A two-helix minibinder against antitermination protein Q

The starting design is a 64-residue minibinder with two helices, set against antitermination protein Q from Pasteurella multocida. Its structures and every gain or loss in binding are computed, and none has been checked by experiment.

Target sequence: MTTINRSDVKKMLRKWGHWGNIRFGTEYPSSAPLMYQRQKIAYCSSRCNDAQGMILDQFVSNLACVNEEYRELLVAVYVYQVPLSVISKENDRAERTIRDWLETAELIVLGQIIQNRKTMATLSFLVA

Starting binder: MKALLRYAERQLKKTMRYARRMLKRMRKRGSFDPEIIRYLIRRLRRAIRMYLYFLRKAKKKANA

Predicted complex (target, then binder):
Amino acid sequence: MTTINRSDVKKMLRKWGHWGNIRFGTEYPSSAPLMYQRQKIAYCSSRCNDAQGMILDQFVSNLACVNEEYRELLVAVYVYQVPLSVISKENDRAERTIRDWLETAELIVLGQIIQNRKTMATLSFLVA
Amino acid sequence: MKALLRYAERQLKKTMRYARRMLKRMRKRGSFDPEIIRYLIRRLRRAIRMYLYFLRKAKKKANA
């Protein structure tokens, strides 16, 4: 089993955020034309499957036990792609401080991933 | 929360302007591409969902 770093976690969380947007009502109809189906296939390859999404969603949700602001930060950044400058303004903090919070939140997710080899195997397909 | 709501409102307004431009172009060409229409609806739904999410969070914090 190879090492997983924070850069890998970023890739996983981007796909998790994409997966969350689909579940909130942006799905394509199954009867769509071929060009629509190709676009749907490319869109699916940029996100995780339901099993992977549920795992990551639980890990993100667990951040509320440490600090609810960490969970909200990951949602803002990865689900809604809010720029850090906006988050900085909202919290009246330098962007570097927001990046530090984001790094901490990502490392907590990493810690949860590495606790279980089966989980690591399941999620490692997102970064290969 | 005020900055997040303002950002979400700006994104919704930008998305509506973009949709209006695309509809104008399709009307000039005389054809409406269903793939582009579905894409525009998806963009609008996402912008609305973001606004509602931050609105709910702002209300929750105000009540706490």

The binder's first four residues gather around the target's E90, offering it backbone hydrogen bonds, while Y7 on the first helix rests against target V82, P83 and V86. From the second helix, M50, Y53 and F54 cover a hydrophobic patch made of target V75, A76, Y80 and V82. Polar contacts flank that patch: binder R46 and R49 hydrogen bond to target Q81 and the F24 backbone, respectively, and binder K57 pairs with target E72. Each mutant is built on the best design so far, the current lead, and compared with it.

What happens when M1F, K2I and L4V change the binder's tip? The mutant is much less likely to bind, by the model, and has no reliable placement on the target. All three original residues hydrogen bond to target E90 through their backbone. New side chains could keep such bonds in principle, but branched isoleucine and valine may alter the backbone's shape. The starting design stays the lead.

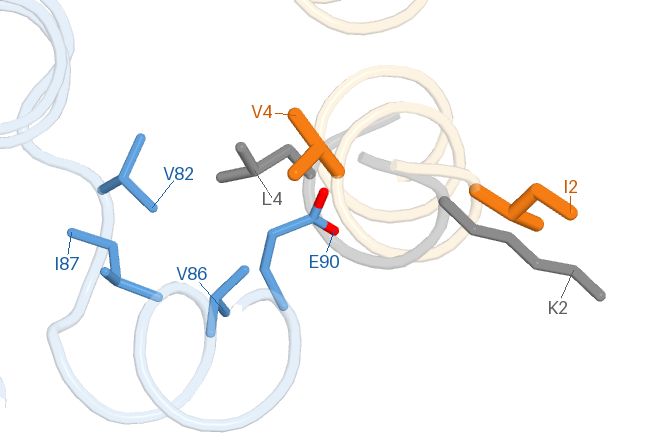
Binder L4V and K2I near target V82, V86, I87 and E90, with old side chains gray, new ones orange and target residues blue. Only one of the repeated predictions is pictured each time, with dashes for its possible hydrogen bonds; the discussion ignores those that don't recur across predictions.

How do R46I and K57R fare on the second helix? The pair is computed to be favorable. Position 46 trades its hydrogen bond to target Q81 for close contact with target N21. The old K57 pairs with target E72 but lies near the like-charged R71, whereas R57 forms salt bridges with both E69 and E72. Arginine's broad charged end plausibly suits this acidic patch. Both substitutions enter the lead.

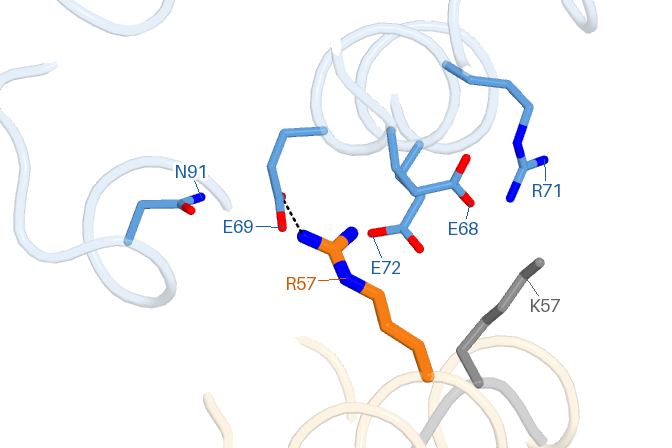
Binder K57R with target E69, R71 and E72.

What about Y7S, R42V and K61N? Together they are computed to be strongly unfavorable, and the model cannot settle on a complex. Serine is too small to cover target V82, P83 and V86 as Y7 does, and neutral asparagine cannot keep K61's salt bridge with target E69. Either loss could matter more than that of R42, which only grazes target T26 and Y28.

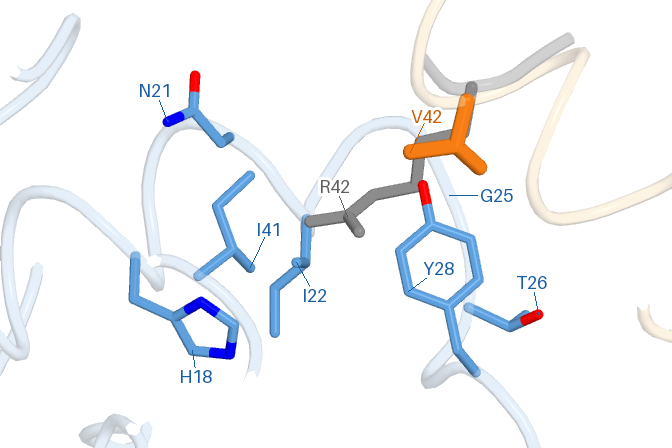
Binder R42V with target N21, I22, T26 and Y28.

Where do A3L and Y39F take the design? By the model, it becomes far less likely to bind, with no dependable pose. Binder A3 lies against target K89 and E90, where leucine may be too bulky. Y39 only brushes target Y28, so losing its hydroxyl looks like the smaller change.

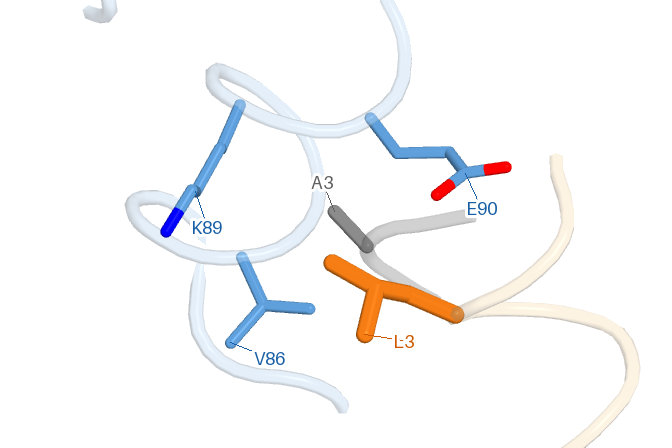
Binder A3L with target V86, K89 and E90.

What do R21E and E35Q do? They are computed to be very unfavorable, leaving the binder's position uncertain. Neither binder residue has a steady target contact in the current lead, so the contacts do not explain this result.

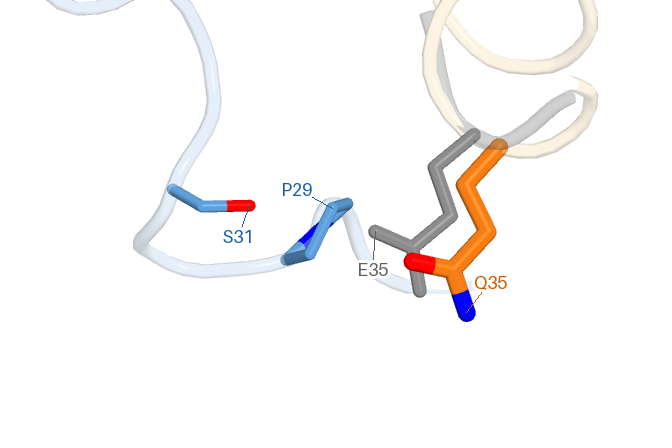
Binder E35Q with target P29 and S31.

How does the binder respond to E35Y, R45V and M50I? Its predicted chance of binding falls sharply, and no clear pose emerges. E35 has no lasting contact and R45 only skims target F24, but M50 sits against target Y80. Isoleucine may fit that ring less well than flexible methionine, and the two new branched residues could also weaken the helix.

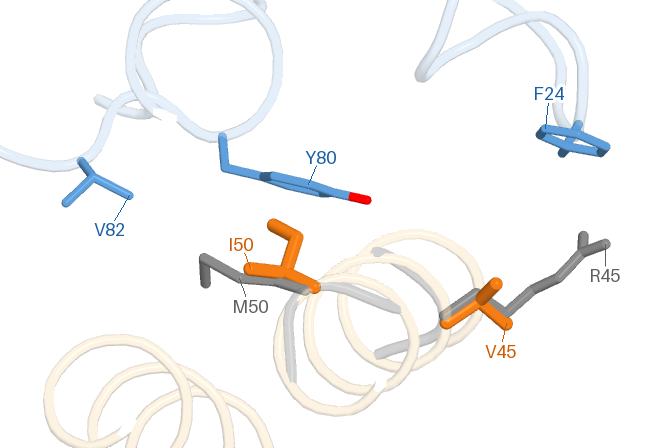
Binder M50I and R45V with target F24, Y80 and V82.

What comes of I46F with K61E? The combination is computed to be highly unfavorable, with no trustworthy complex. K61E puts a negative charge where lysine pairs with target E69, probably turning attraction into repulsion. Phenylalanine may also crowd target N21, which I46 already touches.

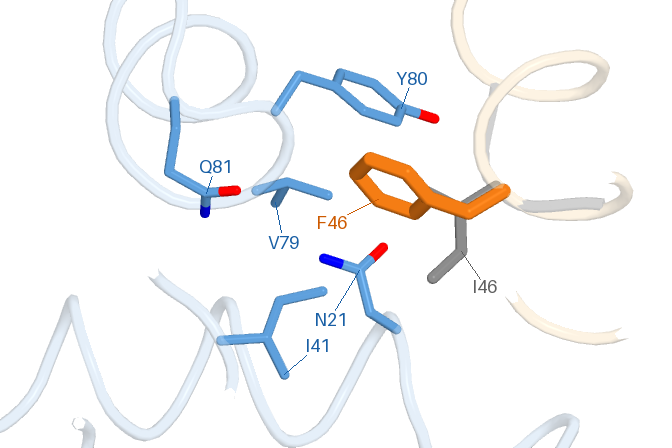
Binder I46F with target N21, Y80 and Q81.

And A3L paired with E35D? This mutant is much less likely to bind, by the model, which finds no firm placement for it. E35D shortens a side chain with no steady contact and keeps its charge. That leaves leucine beside target K89 and E90 as the likelier cause, consistent with the earlier A3L mutant, although neither tests it alone.

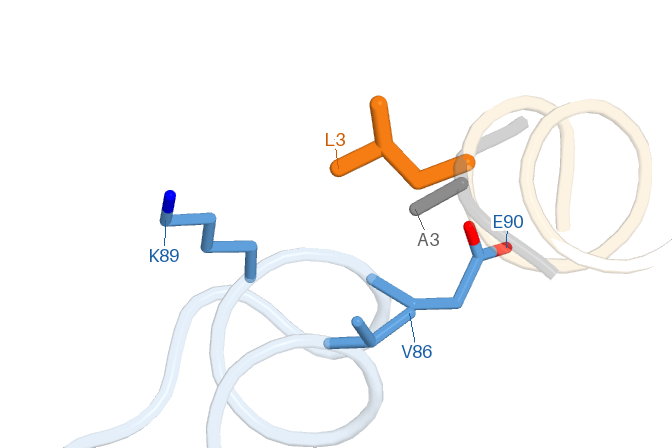
Binder A3L beside target V86, K89 and E90.

What is the effect of R45E and M50L? It is computed to be strongly unfavorable, and the pose becomes unreliable. R45E reverses a charge at the interface's edge, near target F24, while M50L reshapes the side chain against target Y80. Methionine's unbranched reach may matter, but both mutants at position 50 so far also remove R45.

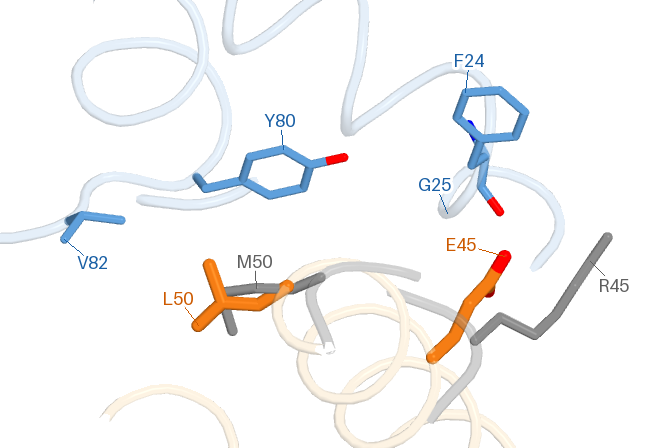
Binder R45E and M50L with target F24, Y80 and V82.

How do Y7F and Y18L play out on the first helix? The model rates binding far less likely and cannot place the binder with confidence. Phenylalanine keeps the ring that Y7 lays on target V82, P83 and V86, and binder Y18 has no steady target contact. The contacts offer no clear explanation, though the lost hydroxyl or a change within the binder's fold might be involved.

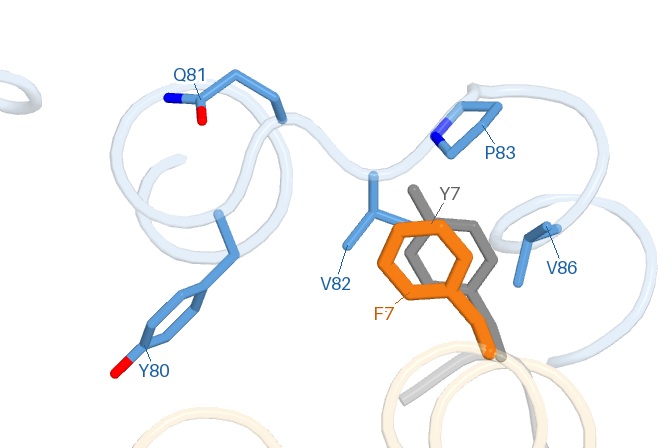
Binder Y7F with target V82, P83 and V86.

What happens with E35R and K60R? The pair is computed to be strongly favorable. Position 35 has no steady contact before or after. At position 60, where lysine had none either, arginine forms a salt bridge with target E72 despite the nearby positive R71. Binder R57 also gains a salt bridge with target E90, and F54 now meets target Y80. Fuller pairing with the acidic patch is a plausible reason, though E35R may contribute, and both substitutions are carried forward.

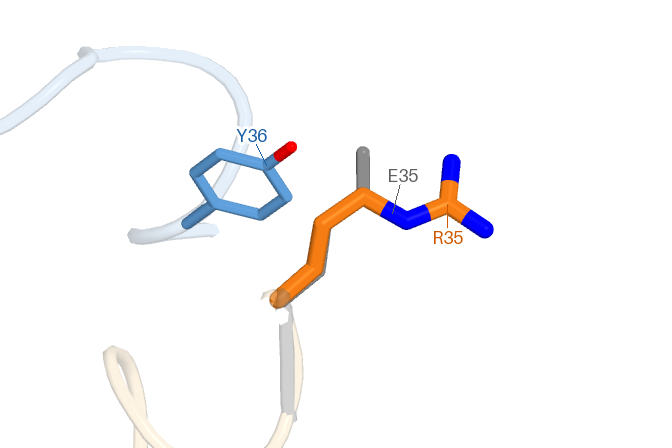
Binder E35R with target Y36.

Where do R42Y and M50G leave things? The mutant is less likely to bind, by the model. Y42 swaps arginine's contact with target F24 for a hydrogen bond to target H18 and contacts with N21, I22 and Y28, and binder L4 reaches target V82. However, G50 hardly meets target Y80, and binder R38 no longer rests on target Y36. These losses, perhaps with glycine loosening the helix, seem to outweigh the gains, and the lead stands.

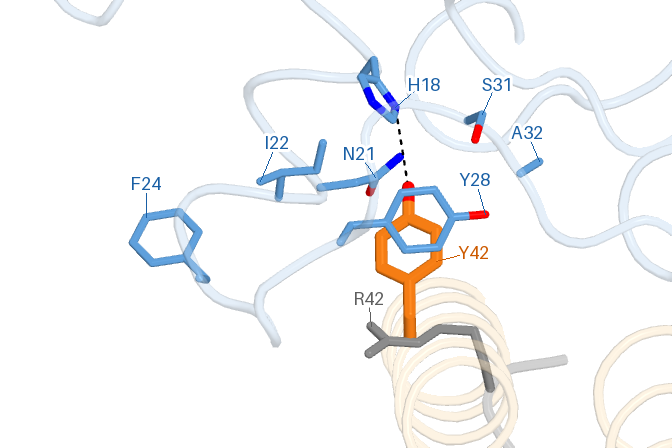
Binder R42Y with target H18, N21, I22, F24 and Y28.

What about Y7I alongside R38M? This is computed to be very unfavorable, with no well-defined complex. Isoleucine lacks the flat face Y7 presents to target V82, P83 and V86, and methionine cannot reproduce R38's hydrogen bond to target Y36. Their separate effects are unknown.

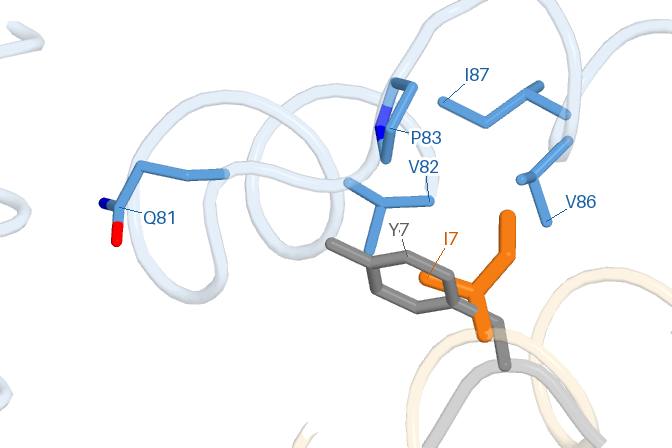
Binder Y7I with target V82, P83, V86 and I87.

How do Y7M and R43V compare with the current lead? They make binding much less likely, by the model, and leave the pose unresolved. Binder R43 has no steady contact, so suspicion falls on Y7. A flexible hydrophobic chain may be a poor stand-in for tyrosine over target V82, P83 and V86.

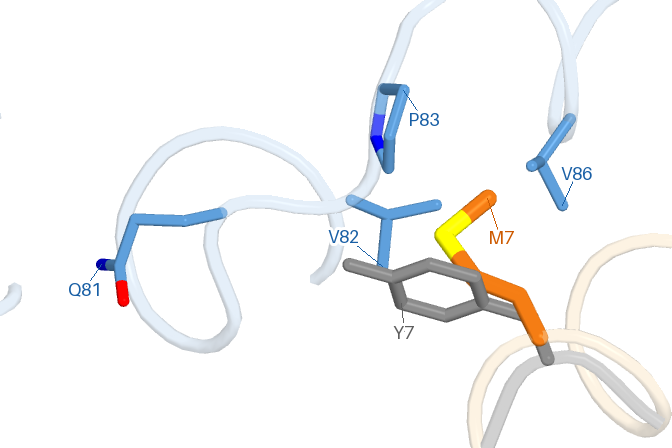
Binder Y7M with target V82, P83 and V86.

What do K2S, R38G and R42N do together? They are computed to be favorable, and the binder shifts on the target. S2 hydrogen bonds to target E90, which K2 only grazed in the previous lead. G38 gives up arginine's contacts with target Y36, and N42 leaves target F24 and just brushes N21. Those arginine contacts thus appear dispensable, and the new bond or the shift may account for the gain. All three substitutions join the lead.

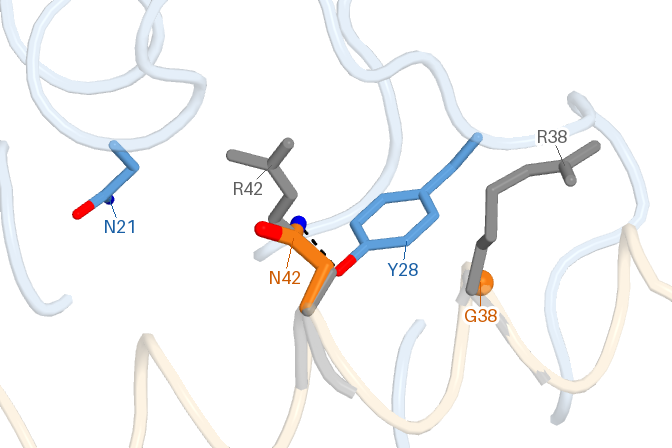
Binder R42N and R38G with target N21 and Y28.

What follows from A3K, L4N and R49E? Binding is predicted to be far less likely, and no convincing pose remains. A3K places a long positive side chain beside target K89, and L4N takes away the leucine lying against target E90. R49E removes an arginine that now hydrogen bonds to target N21 and the G20 backbone, where glutamate cannot act as a donor. Any of these could be responsible.

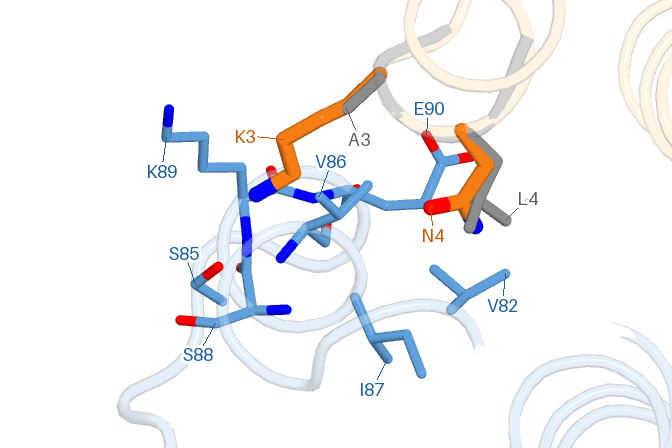
Binder L4N and A3K with target V86, K89 and E90.

How does R43V fare with R57H? The pair is computed to be unfavorable. V43 gains contact with target Y36, including a backbone hydrogen bond, where R43 had nothing steady. But R57's salt bridges with target E69, E72 and E90 give way to a hydrogen bond from H57 to E72. Shorter and mostly neutral, histidine is probably a poor match for these glutamates. The lead is unchanged.

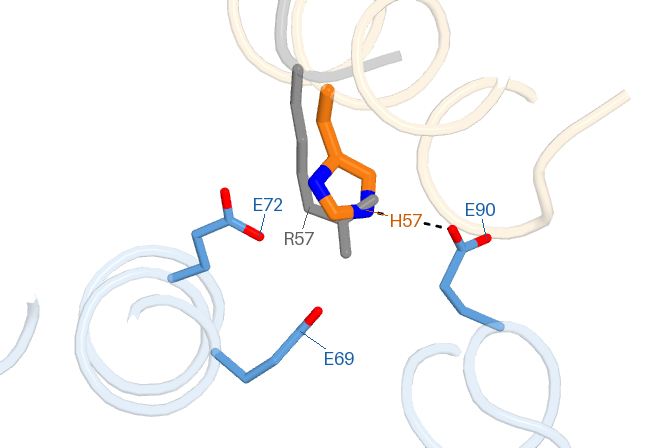
Binder R57H with target E69, E72 and E90.

What happens under Y7I, F54E and R57K? The mutant is far less likely to bind, by the model, and lacks a reliable pose. F54E puts a charge where phenylalanine covers target A76, Y80 and V82, which is likely costly. Y7I removes the neighboring ring over target V82, and lysine may not span the target's glutamates as R57 does.

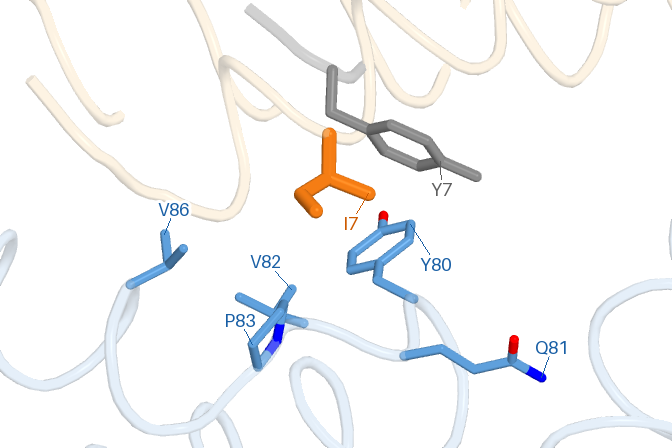
Binder Y7I with target Y80, V82, P83 and V86.

What is the result of Y39I and M50H? They are computed to be unfavorable. I39 lightly touches target Y36, where Y39 had no steady contact, and H50 still lies against target Y80. The binder shifts, however, and R57 loses its salt bridge with target E69. That loss may explain the setback, and neither substitution is kept.

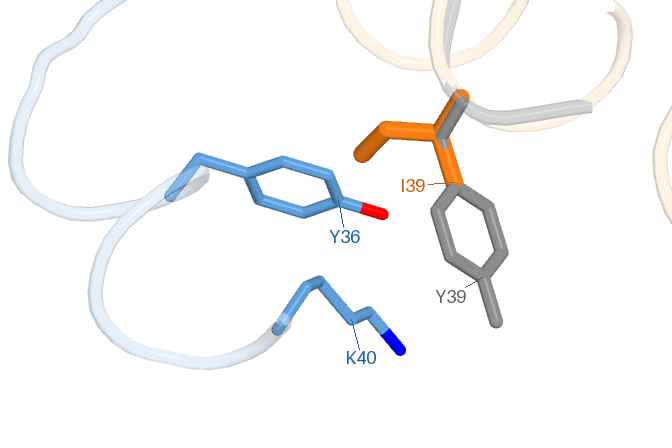
Binder Y39I with target Y36 and K40.

The best design overall carries K2S, E35R, R38G, R42N, R46I, K57R and K60R. By the model, it is much more likely to bind than the starting design, and its interface is predicted with confidence.

Final binder: MSALLRYAERQLKKTMRYARRMLKRMRKRGSFDPRIIGYLINRLRIAIRMYLYFLRRAKRKANA

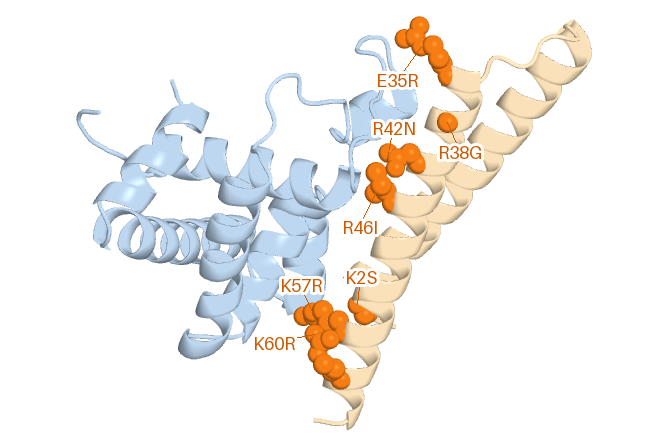
The final complex, with the target pale blue, the binder pale orange and side chains that differ from the start as orange spheres.

For this target, the predictions favor a hydrophobic center flanked by charged and polar contacts, though every mutant combines substitutions, so individual preferences are inferred. Binder Y7 covers target V82, P83 and V86, while M50, Y53 and F54 cover V75, A76, Y80 and V82. No mutant that replaces Y7, M50 or F54 improves on its lead, even with a similar side chain. The target's E69, E72 and E90 suit long positive side chains: arginine at binder positions 57 and 60, and lysine at 61. The binder's tip holds target E90 with serine at 2, a small alanine at 3 and leucine at 4, while I46 and the hydrogen bond donor R49 meet target N21.

The predictions argue against bulk at binder position 3 or a ring at 46, acidic residues at 49, 54 or 61, and shortening or neutralizing R57. Extra contacts with target H18, Y28 or Y36 do not appear to make up for weakening the hydrophobic center or the salt bridges.